This account follows a computed search for a small protein that binds FlgN, a flagellar protein from Pusillimonas. FlgN proteins are known as export chaperones for flagellar hook-associated proteins.

Target, FlgN: MSDQPEALQALINCLDTEVRLVGRFIDTLKSEAQILESGRPDELVASSQKKEQHAEQLGQATQARDQALEALGFSAGHAGLQAAAKAHPEASTLAARLTDLALQARSLNETNGASIGLLQRQNRQMLEVLQRLANVGTGASEVYDASGKSKHLDTPGGSTQPRLKPVKAG
Binder, starting design: PSKIMKLLERFKDNLTEEELRILKKRVENYDKLDPEEKQRILESGKAGLEIYESGSSLPEAVSDSTVIYKLIQIVEALEQ

In silico complex, binder last:
Amino acid sequence: MSDQPEALQALINCLDTEVRLVGRFIDTLKSEAQILESGRPDELVASSQKKEQHAEQLGQATQARDQALEALGFSAGHAGLQAAAKAHPEASTLAARLTDLALQARSLNETNGASIGLLQRQNRQMLEVLQRLANVGTGASEVYDASGKSKHLDTPGGSTQPRLKPVKAG
Amino acid sequence: PSKIMKLLERFKDNLTEEELRILKKRVENYDKLDPEEKQRILESGKAGLEIYESGSSLPEAVSDSTVIYKLIQIVEALEQ
Repeated sequence: MSDQPEALQALINCLDTEVRLVGRFIDTLKSEAQILESGRPDELVASSQKKEQHAEQLGQATQARDQALEALGFSAGHAGLQAAAKAHPEASTLAARLTDLALQARSLNETNGASIGLLQRQNRQMLEVLQRLANVGTGASEVYDASGKSKHLDTPGGSTQPRLKPVKAG
Repeated sequence: PSKIMKLLERFKDNLTEEELRILKKRVENYDKLDPEEKQRILESGKAGLEIYESGSSLPEAVSDSTVIYKLIQIVEALEQ
């Protein structure tokens, strides 16, 4: 009986902390998107490190919130959070805010991931093109790719991109 | 136009329109940078190219900086 108010207050405190940390994670994702748009992807490594630090802090807050849900008799995760918000109106505003922010963070992270993947595929293609140009322009041509000899194609992303079309001698 | 941009124009008949558009955009973004920013990109690009040539596809290996460094490498080779 008396431990229900303490456990509810613990849940509310965990939700408040998690809302703040998801907000910081969203700010990091927005900064990453700006780096991708500005064409300064050399700054992407530092952005990824900051994102990982915030994701670790957020993960700890999520675990604490799930423990507070379980102390109140709810399951962990989204379903438990929704059930707790229905049973305890005091938590409903924070739970709704957290859900909205989590969806926003997920959408931003997916969009950034798609942009990074596209950039990496384009740049791999450009490096292959530039190797071909270096061979043509310097006269030290390795015509092995044009002669049908297999070259080392690095495709750890699982891409079997078409080889560049042959160019005509100008 | 920069030396890199002149290189792209020299090879325009060896590139598709899309390849040229992508590379020109990379060069335009690089050319706008101040000298300190350019130096950071060249250092990152050199490291990335070494990783790329080792056969790895780490994100550093396929960055814009790696593309720019390779372009500069070609310009320097043609000036020899």

Everything below, structures and outcomes alike, was predicted by a model, and none of it has been tested at the bench.

The 80-residue binder was helical, and its starting pose lay mainly along one long target helix. Leu127, Leu130 and Leu133 of the target gave that surface a greasy stripe, with Gln122, Asn123, Arg124 and Arg132 as polar neighbors. A second patch, around the target's Arg40, Pro41 and Asp42, lay to one side. Binder helices 1, 2 and 4 covered the stripe, while helix 3 and parts of helix 4 reached the second patch.

## Trial 1: positions 33, 37 and 59

The edits were leucine 33 to valine, glutamate 37 to arginine and proline 59 to valine. The mutant was predicted to be strongly deleterious against the starting design, which remained the working design. Binder Glu37, in helix 3, had formed a salt bridge with the target's Arg40; Arg37 made no steady contact, and the pose changed. Like charges facing each other probably contributed, but the three edits cannot be separated.

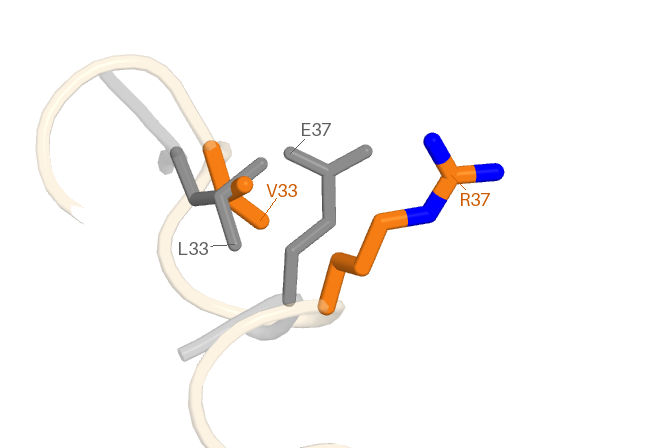
Close-up of glutamate 37 to arginine and leucine 33 to valine, old side chains gray and new ones orange, with the old binder laid onto the new pose; target residues would be blue, but none is close enough to be drawn. Dashes in these pictures mark polar contacts in a single prediction; a bond that most other predictions lack is treated as absent in the text.

## Trial 2: positions 11, 26 and 52

Here phenylalanine 11 became histidine, arginine 26 glutamate and tyrosine 52 threonine. The mutant underperformed the working design by a wide margin in silico and was dropped. Phe11 had rested against the target's Leu133, Arg26 had hydrogen-bonded to Gln122 and Asn123, and Tyr52 had covered Leu127. No reliable pose emerged for the mutant, so its new contacts are unknown. Two aromatic rings were lost from nonpolar contacts, a likely but unproven cause.

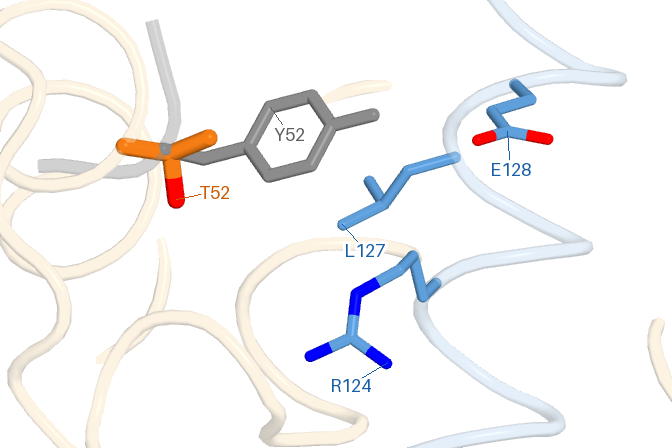
Close-up of tyrosine 52 to threonine, laid onto the earlier design's pose, with target residues Arg124, Leu127 and Glu128.

## Trial 3: positions 14, 41 and 62

The edits were asparagine 14 to tyrosine, isoleucine 41 to valine and valine 62 to leucine. Together they were predicted to be neutral, and the working design stayed as it was. Asn14, in helix 1, had touched the target's Leu133 and made a backbone hydrogen bond to Arg132. Tyr14 gave up that bond but reached Leu133, Val136, Leu164 and Pro166. Residue 41 moved from Asp42 to Pro41, and Leu62 kept its predecessor's contacts. The new aromatic contacts may simply have offset the lost bond.

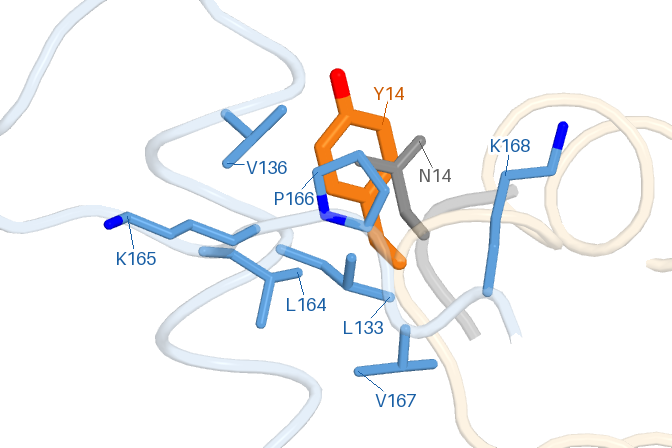
Close-up of asparagine 14 to tyrosine, with target residues Leu133, Val136, Leu164, Lys165, Pro166, Val167 and Lys168.

## Trial 4: positions 11, 19 and 44

This mutant carried phenylalanine 11 to tyrosine, glutamate 19 to leucine and serine 44 to leucine. It was predicted to be strongly deleterious, and the working design was kept. Glu19, in helix 2, had lain against the target's Met126 and Val129 while forming a salt bridge with Arg132. Leucine cannot form that bridge, which may have mattered. Ser44 had no steady contact to lose, and without a dependable pose the blame cannot be divided.

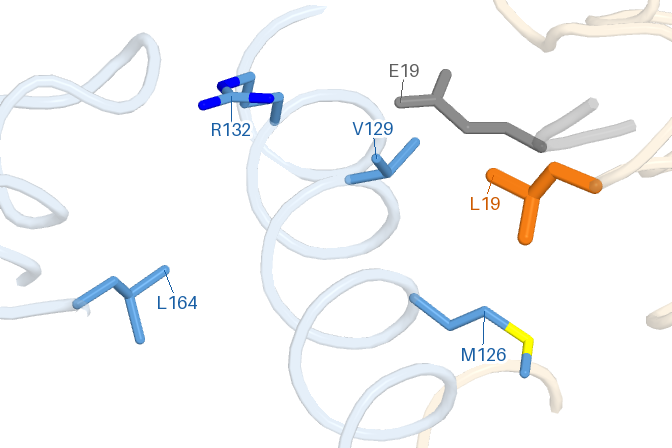
Close-up of glutamate 19 to leucine, with target residues Met126, Val129, Arg132 and Leu164.

## Trial 5: positions 14, 19 and 26

Asparagine 14 again became tyrosine, now with glutamate 19 to aspartate and arginine 26 to lysine. The result was neutral in silico, so the working design did not change. Tyr14 touched the target's Leu133 and Val136. Asp19 kept Met126 but lost Val129 and the salt bridge with Arg132, while Lys26 kept its hydrogen bond to Asn123 but not the one to Gln122. Both helix 2 edits preserved charge, which may be why the group was tolerated despite the thinner contacts.

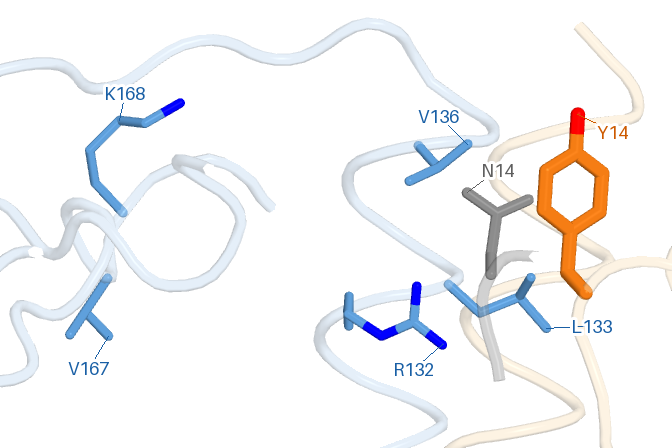
Close-up of asparagine 14 to tyrosine, with target residues Arg132, Leu133, Val136, Val167 and Lys168.

## Trial 6: positions 55, 59 and 71

The edits were glycine 55 to aspartate, proline 59 to glutamate and leucine 71 to valine. The mutant was predicted to be plainly deleterious and was not carried forward. Glu59 did gain a salt bridge with the target's Arg124, and Val71 still met Leu130. However, the pose shifted, and binder Val67 lost its contact with Leu127. The new charge pair evidently did not compensate for the rest, though the contacts do not show which edit did the harm.

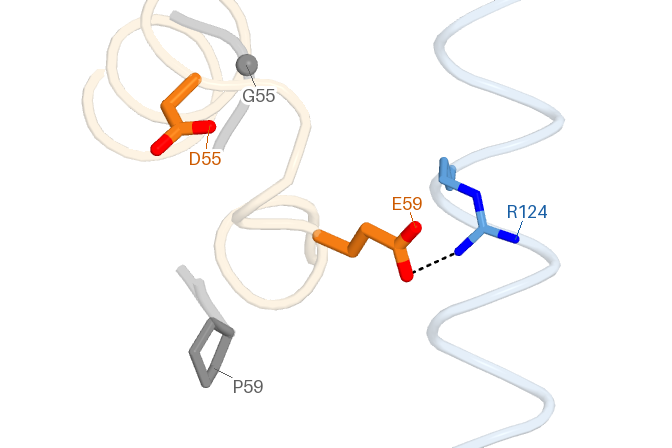
Close-up of proline 59 to glutamate and glycine 55 to aspartate, with the old binder laid onto the new pose and target residue Arg124.

## Trial 7: position 33

A single edit, leucine 33 to aspartate, was made in the loop between helices 2 and 3. It was predicted to be strongly deleterious, and the working design stood. Leu33 had only a marginal contact with the target's Arg40, so the contacts alone do not account for so large a drop, and the mutant gave no trustworthy pose. Replacing a bulky nonpolar side chain with a charged one is the likeliest source.

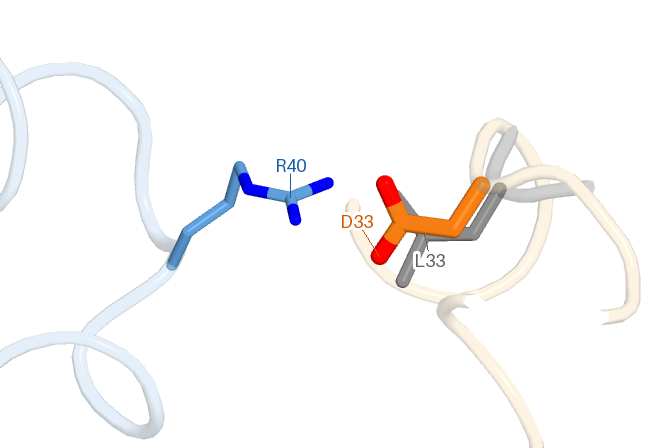
Close-up of leucine 33 to aspartate, laid onto the earlier design's pose, with target residue Arg40.

## Trial 8: positions 14, 26 and 70

Asparagine 14 became aspartate, arginine 26 isoleucine and lysine 70 arginine. The mutant fell far below the working design in silico and was discarded. Arg26 had hydrogen-bonded to the target's Gln122 and Asn123, and Lys70, in helix 4, had lain along Leu127 and Leu130. Isoleucine's side chain cannot hydrogen-bond, a plausible part of the loss, but no clear pose was available to test the idea.

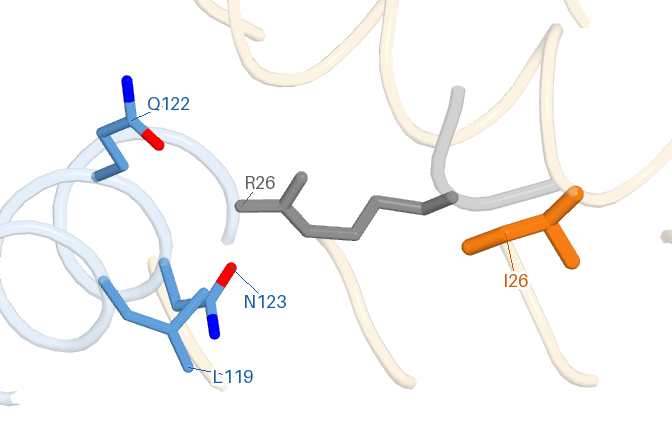
Close-up of arginine 26 to isoleucine, laid onto the earlier design's pose, with target residues Leu119, Gln122 and Asn123.

## Trial 9: positions 56, 60 and 64

The edits were serine 56 to glutamate, glutamate 60 to leucine and aspartate 64 to methionine. The mutant was predicted to be beneficial and became the new working design. Glu60 had made no steady contact; Leu60 met the target's Leu44, Ile116, Leu119 and Gln120. Met64 gave up Asp64's hydrogen bond to Asn123 and lay against Gly39 and Pro41. The pose shifted, and binder Ser63 now hydrogen-bonded to Gln120 and Asn123. Added nonpolar contact probably helped, although the three edits share the credit.

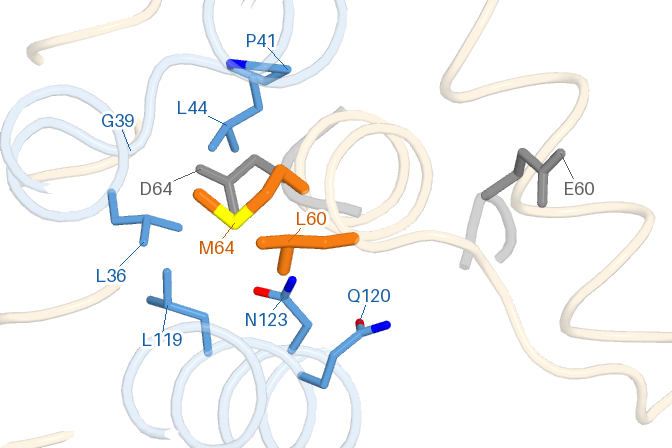
Close-up of glutamate 60 to leucine and aspartate 64 to methionine, with the old binder laid onto the new pose and target residues Leu36, Gly39, Pro41, Leu44, Leu119, Gln120 and Asn123.

## Trial 10: positions 11, 67 and 80

On this new background, phenylalanine 11 became aspartate, valine 67 alanine and glutamine 80 glutamate. The mutant was predicted to be plainly deleterious, so the working design was retained. Asp11 still reached the target's Leu133 but lost Gly137. Val67 had sat against Asn123, Met126 and Leu127, whereas Ala67 made only faint contact with Leu127 and Leu130. Lost nonpolar bulk at both positions is a reasonable explanation; residue 80 had no steady contact either way.

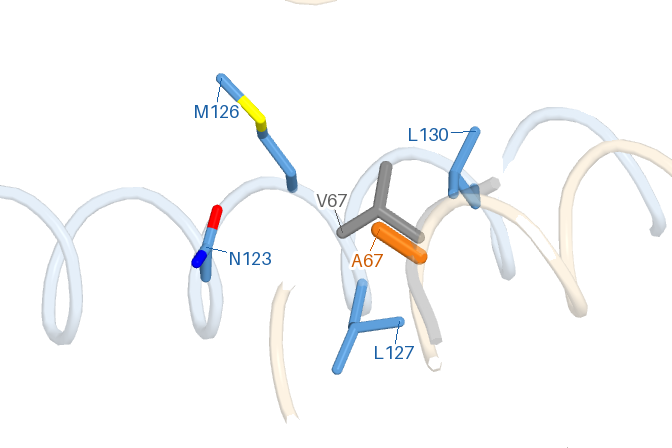
Close-up of valine 67 to alanine, with target residues Asn123, Met126, Leu127 and Leu130.

## Trial 11: position 59

Proline 59, just before helix 4, was changed to lysine on its own. The edit was predicted to be strongly deleterious, and the working design remained. Residue 59 itself had the same slight contact with the target's Gln120 before and after. The visible damage was next door, where binder Leu60 lost Leu44 and Ile116 as the pose shifted. Proline may help hold this segment in place, though that is only an inference.

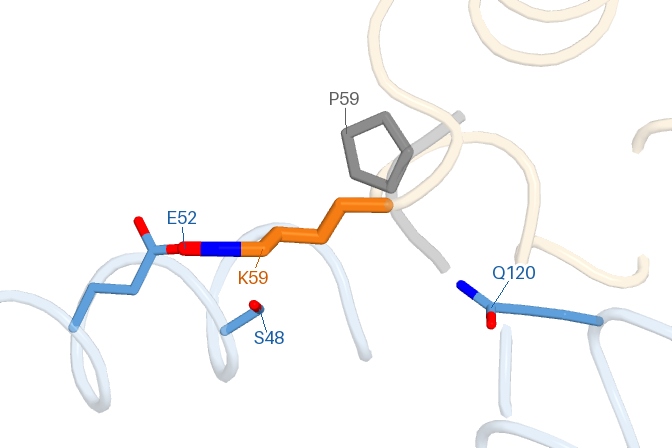
Close-up of proline 59 to lysine, with target residues Ser48, Glu52 and Gln120.

## Trial 12: positions 25, 61 and 80

The edits were lysine 25 to valine, alanine 61 to glycine and glutamine 80 to leucine. As a set they were predicted to be neutral, and the working design was left unchanged. Val25 lost Lys25's hydrogen bond to the backbone of the target's Glu37, and Gly61 loosened the contact with Leu44 and Val45. Binder Arg40 gained a salt bridge with the target's Asp42, which may have balanced those losses.

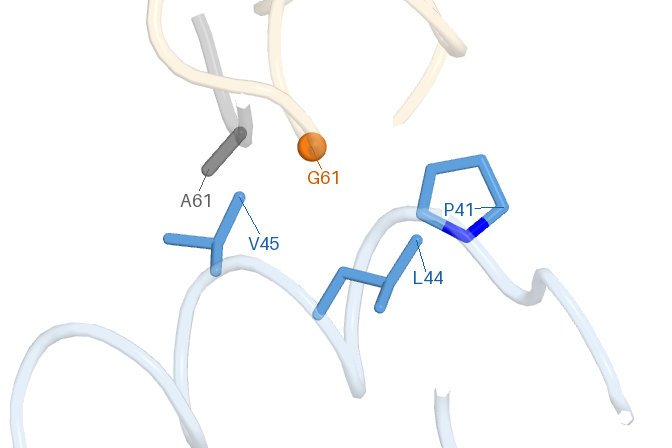
Close-up of alanine 61 to glycine, with target residues Pro41, Leu44 and Val45.

## Trial 13: position 65

Serine 65, in helix 4, was changed to alanine alone. The edit outperformed the working design in silico and was carried forward. Ser65 had only grazed the target's Pro41, and Ala65 made no steady contact. The gains lay elsewhere: binder Leu23 met Leu130, Asn29 hydrogen-bonded to the backbone of Gly39, and Met64 reached Leu119. Ser63 lost its bond to Gln120. These contacts do not show how removing one hydroxyl produced the improvement.

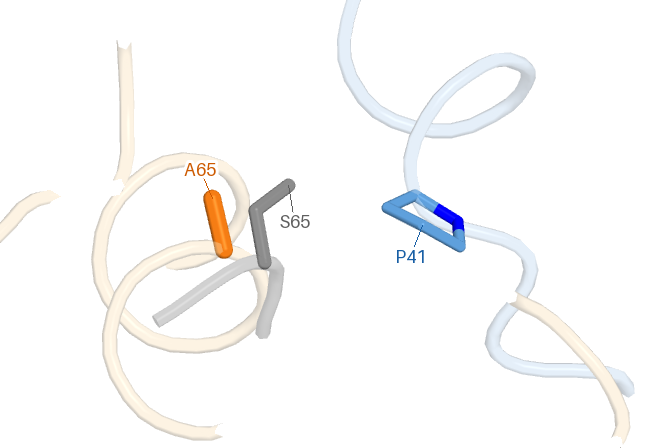
Close-up of serine 65 to alanine, with target residue Pro41.

## Trial 14: position 33

Leucine 33 was changed to lysine, again as a single edit. It was predicted to be plainly deleterious and was set aside. Leu33 now lay against the target's Asp42, and Lys33 formed a salt bridge with that same residue. Even so, binder Phe11 lost Gly137, Leu23 lost Leu130, and Asn29 lost its bond to Gly39. The position seems to reward nonpolar bulk more than a matched charge.

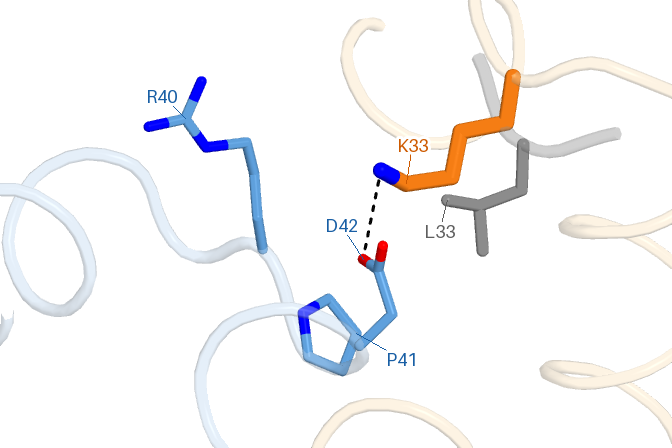
Close-up of leucine 33 to lysine, with target residues Arg40, Pro41 and Asp42.

## Trial 15: positions 11, 23 and 41

Phenylalanine 11 became alanine, leucine 23 isoleucine and isoleucine 41 valine. The mutant was predicted to be strongly deleterious, leaving the working design in place. Ala11 made only slight contact with the target's Leu133 and none with Gly137, Ile23 lost Leu130, and Val41 lost Pro41. The pose shifted too. Less nonpolar surface across three positions probably explains the drop, without singling out one.

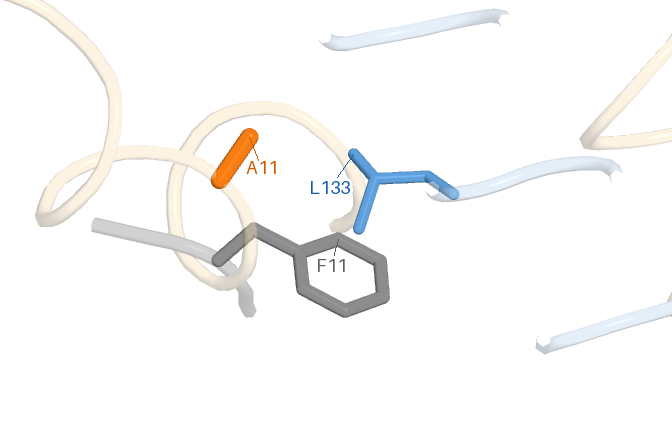
Close-up of phenylalanine 11 to alanine, with the old binder laid onto the new pose and target residue Leu133.

## Trial 16: position 60

Leucine 60 was trimmed to valine, with nothing else altered. The edit was predicted to be plainly deleterious and was not adopted. Val60 kept the target's Ile116, Leu119 and Gln120 but lost Leu44. The shorter side chain probably left that contact unfilled.

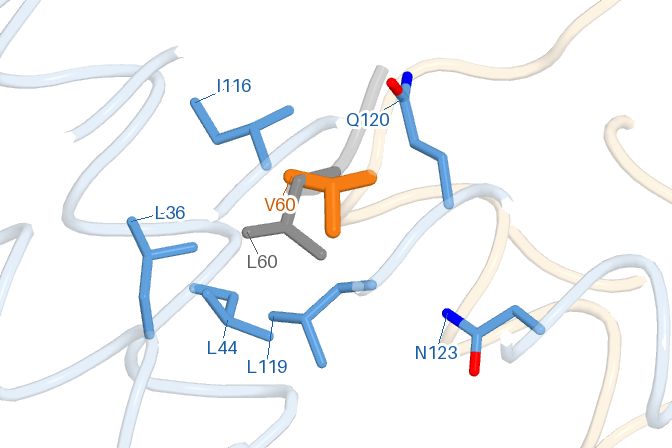
Close-up of leucine 60 to valine, with target residues Leu36, Leu44, Ile116, Leu119, Gln120 and Asn123.

## The final design

The best design overall was the mutant from trial 13, which combined glutamate 56, leucine 60, methionine 64 and alanine 65. It was predicted to be far better than the start, with a confidently modelled interface.

Final binder: PSKIMKLLERFKDNLTEEELRILKKRVENYDKLDPEEKQRILESGKAGLEIYESGESLPLAVSMATVIYKLIQIVEALEQ

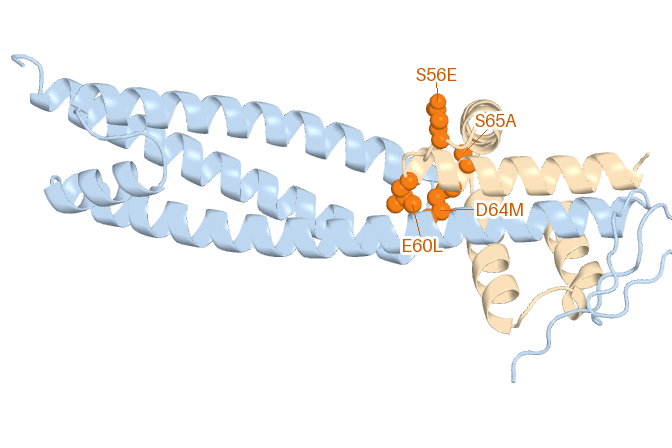
The whole final complex, with the target pale blue, the binder pale orange and the side chains that differ from the start shown as orange spheres.

## What this target wants from a binder

The predictions favor a nonpolar face on helix 4. Leu60 is the best-supported position: it arrived in a beneficial group, and shortening it alone was harmful. It fills a pocket lined by the target's Leu44, Ile116, Leu119 and Gln120. Met64 lies beside it, while Val67, Leu71 and Ile74 continue along the stripe from Met126 to Ala134. Alanine suits position 65, for reasons the contacts leave open.

Leucine is favored at position 33, since aspartate and lysine each failed there alone. Proline is favored at 59: lysine failed alone, and valine and glutamate failed in groups. Phenylalanine looks right at 11, against Leu133, because histidine, tyrosine, aspartate and alanine all appeared in losing groups, though never by themselves.

Polar contacts matter around this greasy core. At positions 19 and 26, the charge-preserving aspartate and lysine were tolerated together, whereas leucine at 19 and glutamate or isoleucine at 26 appeared only in failed groups. Position 14 accepted tyrosine twice in neutral groups. The things to avoid are charge in place of Leu33, lost bulk at Leu60 and, more tentatively, reversed charge at Glu37 or Arg26. A new salt bridge is not enough by itself: those gained at positions 33 and 59 both came with worse predictions.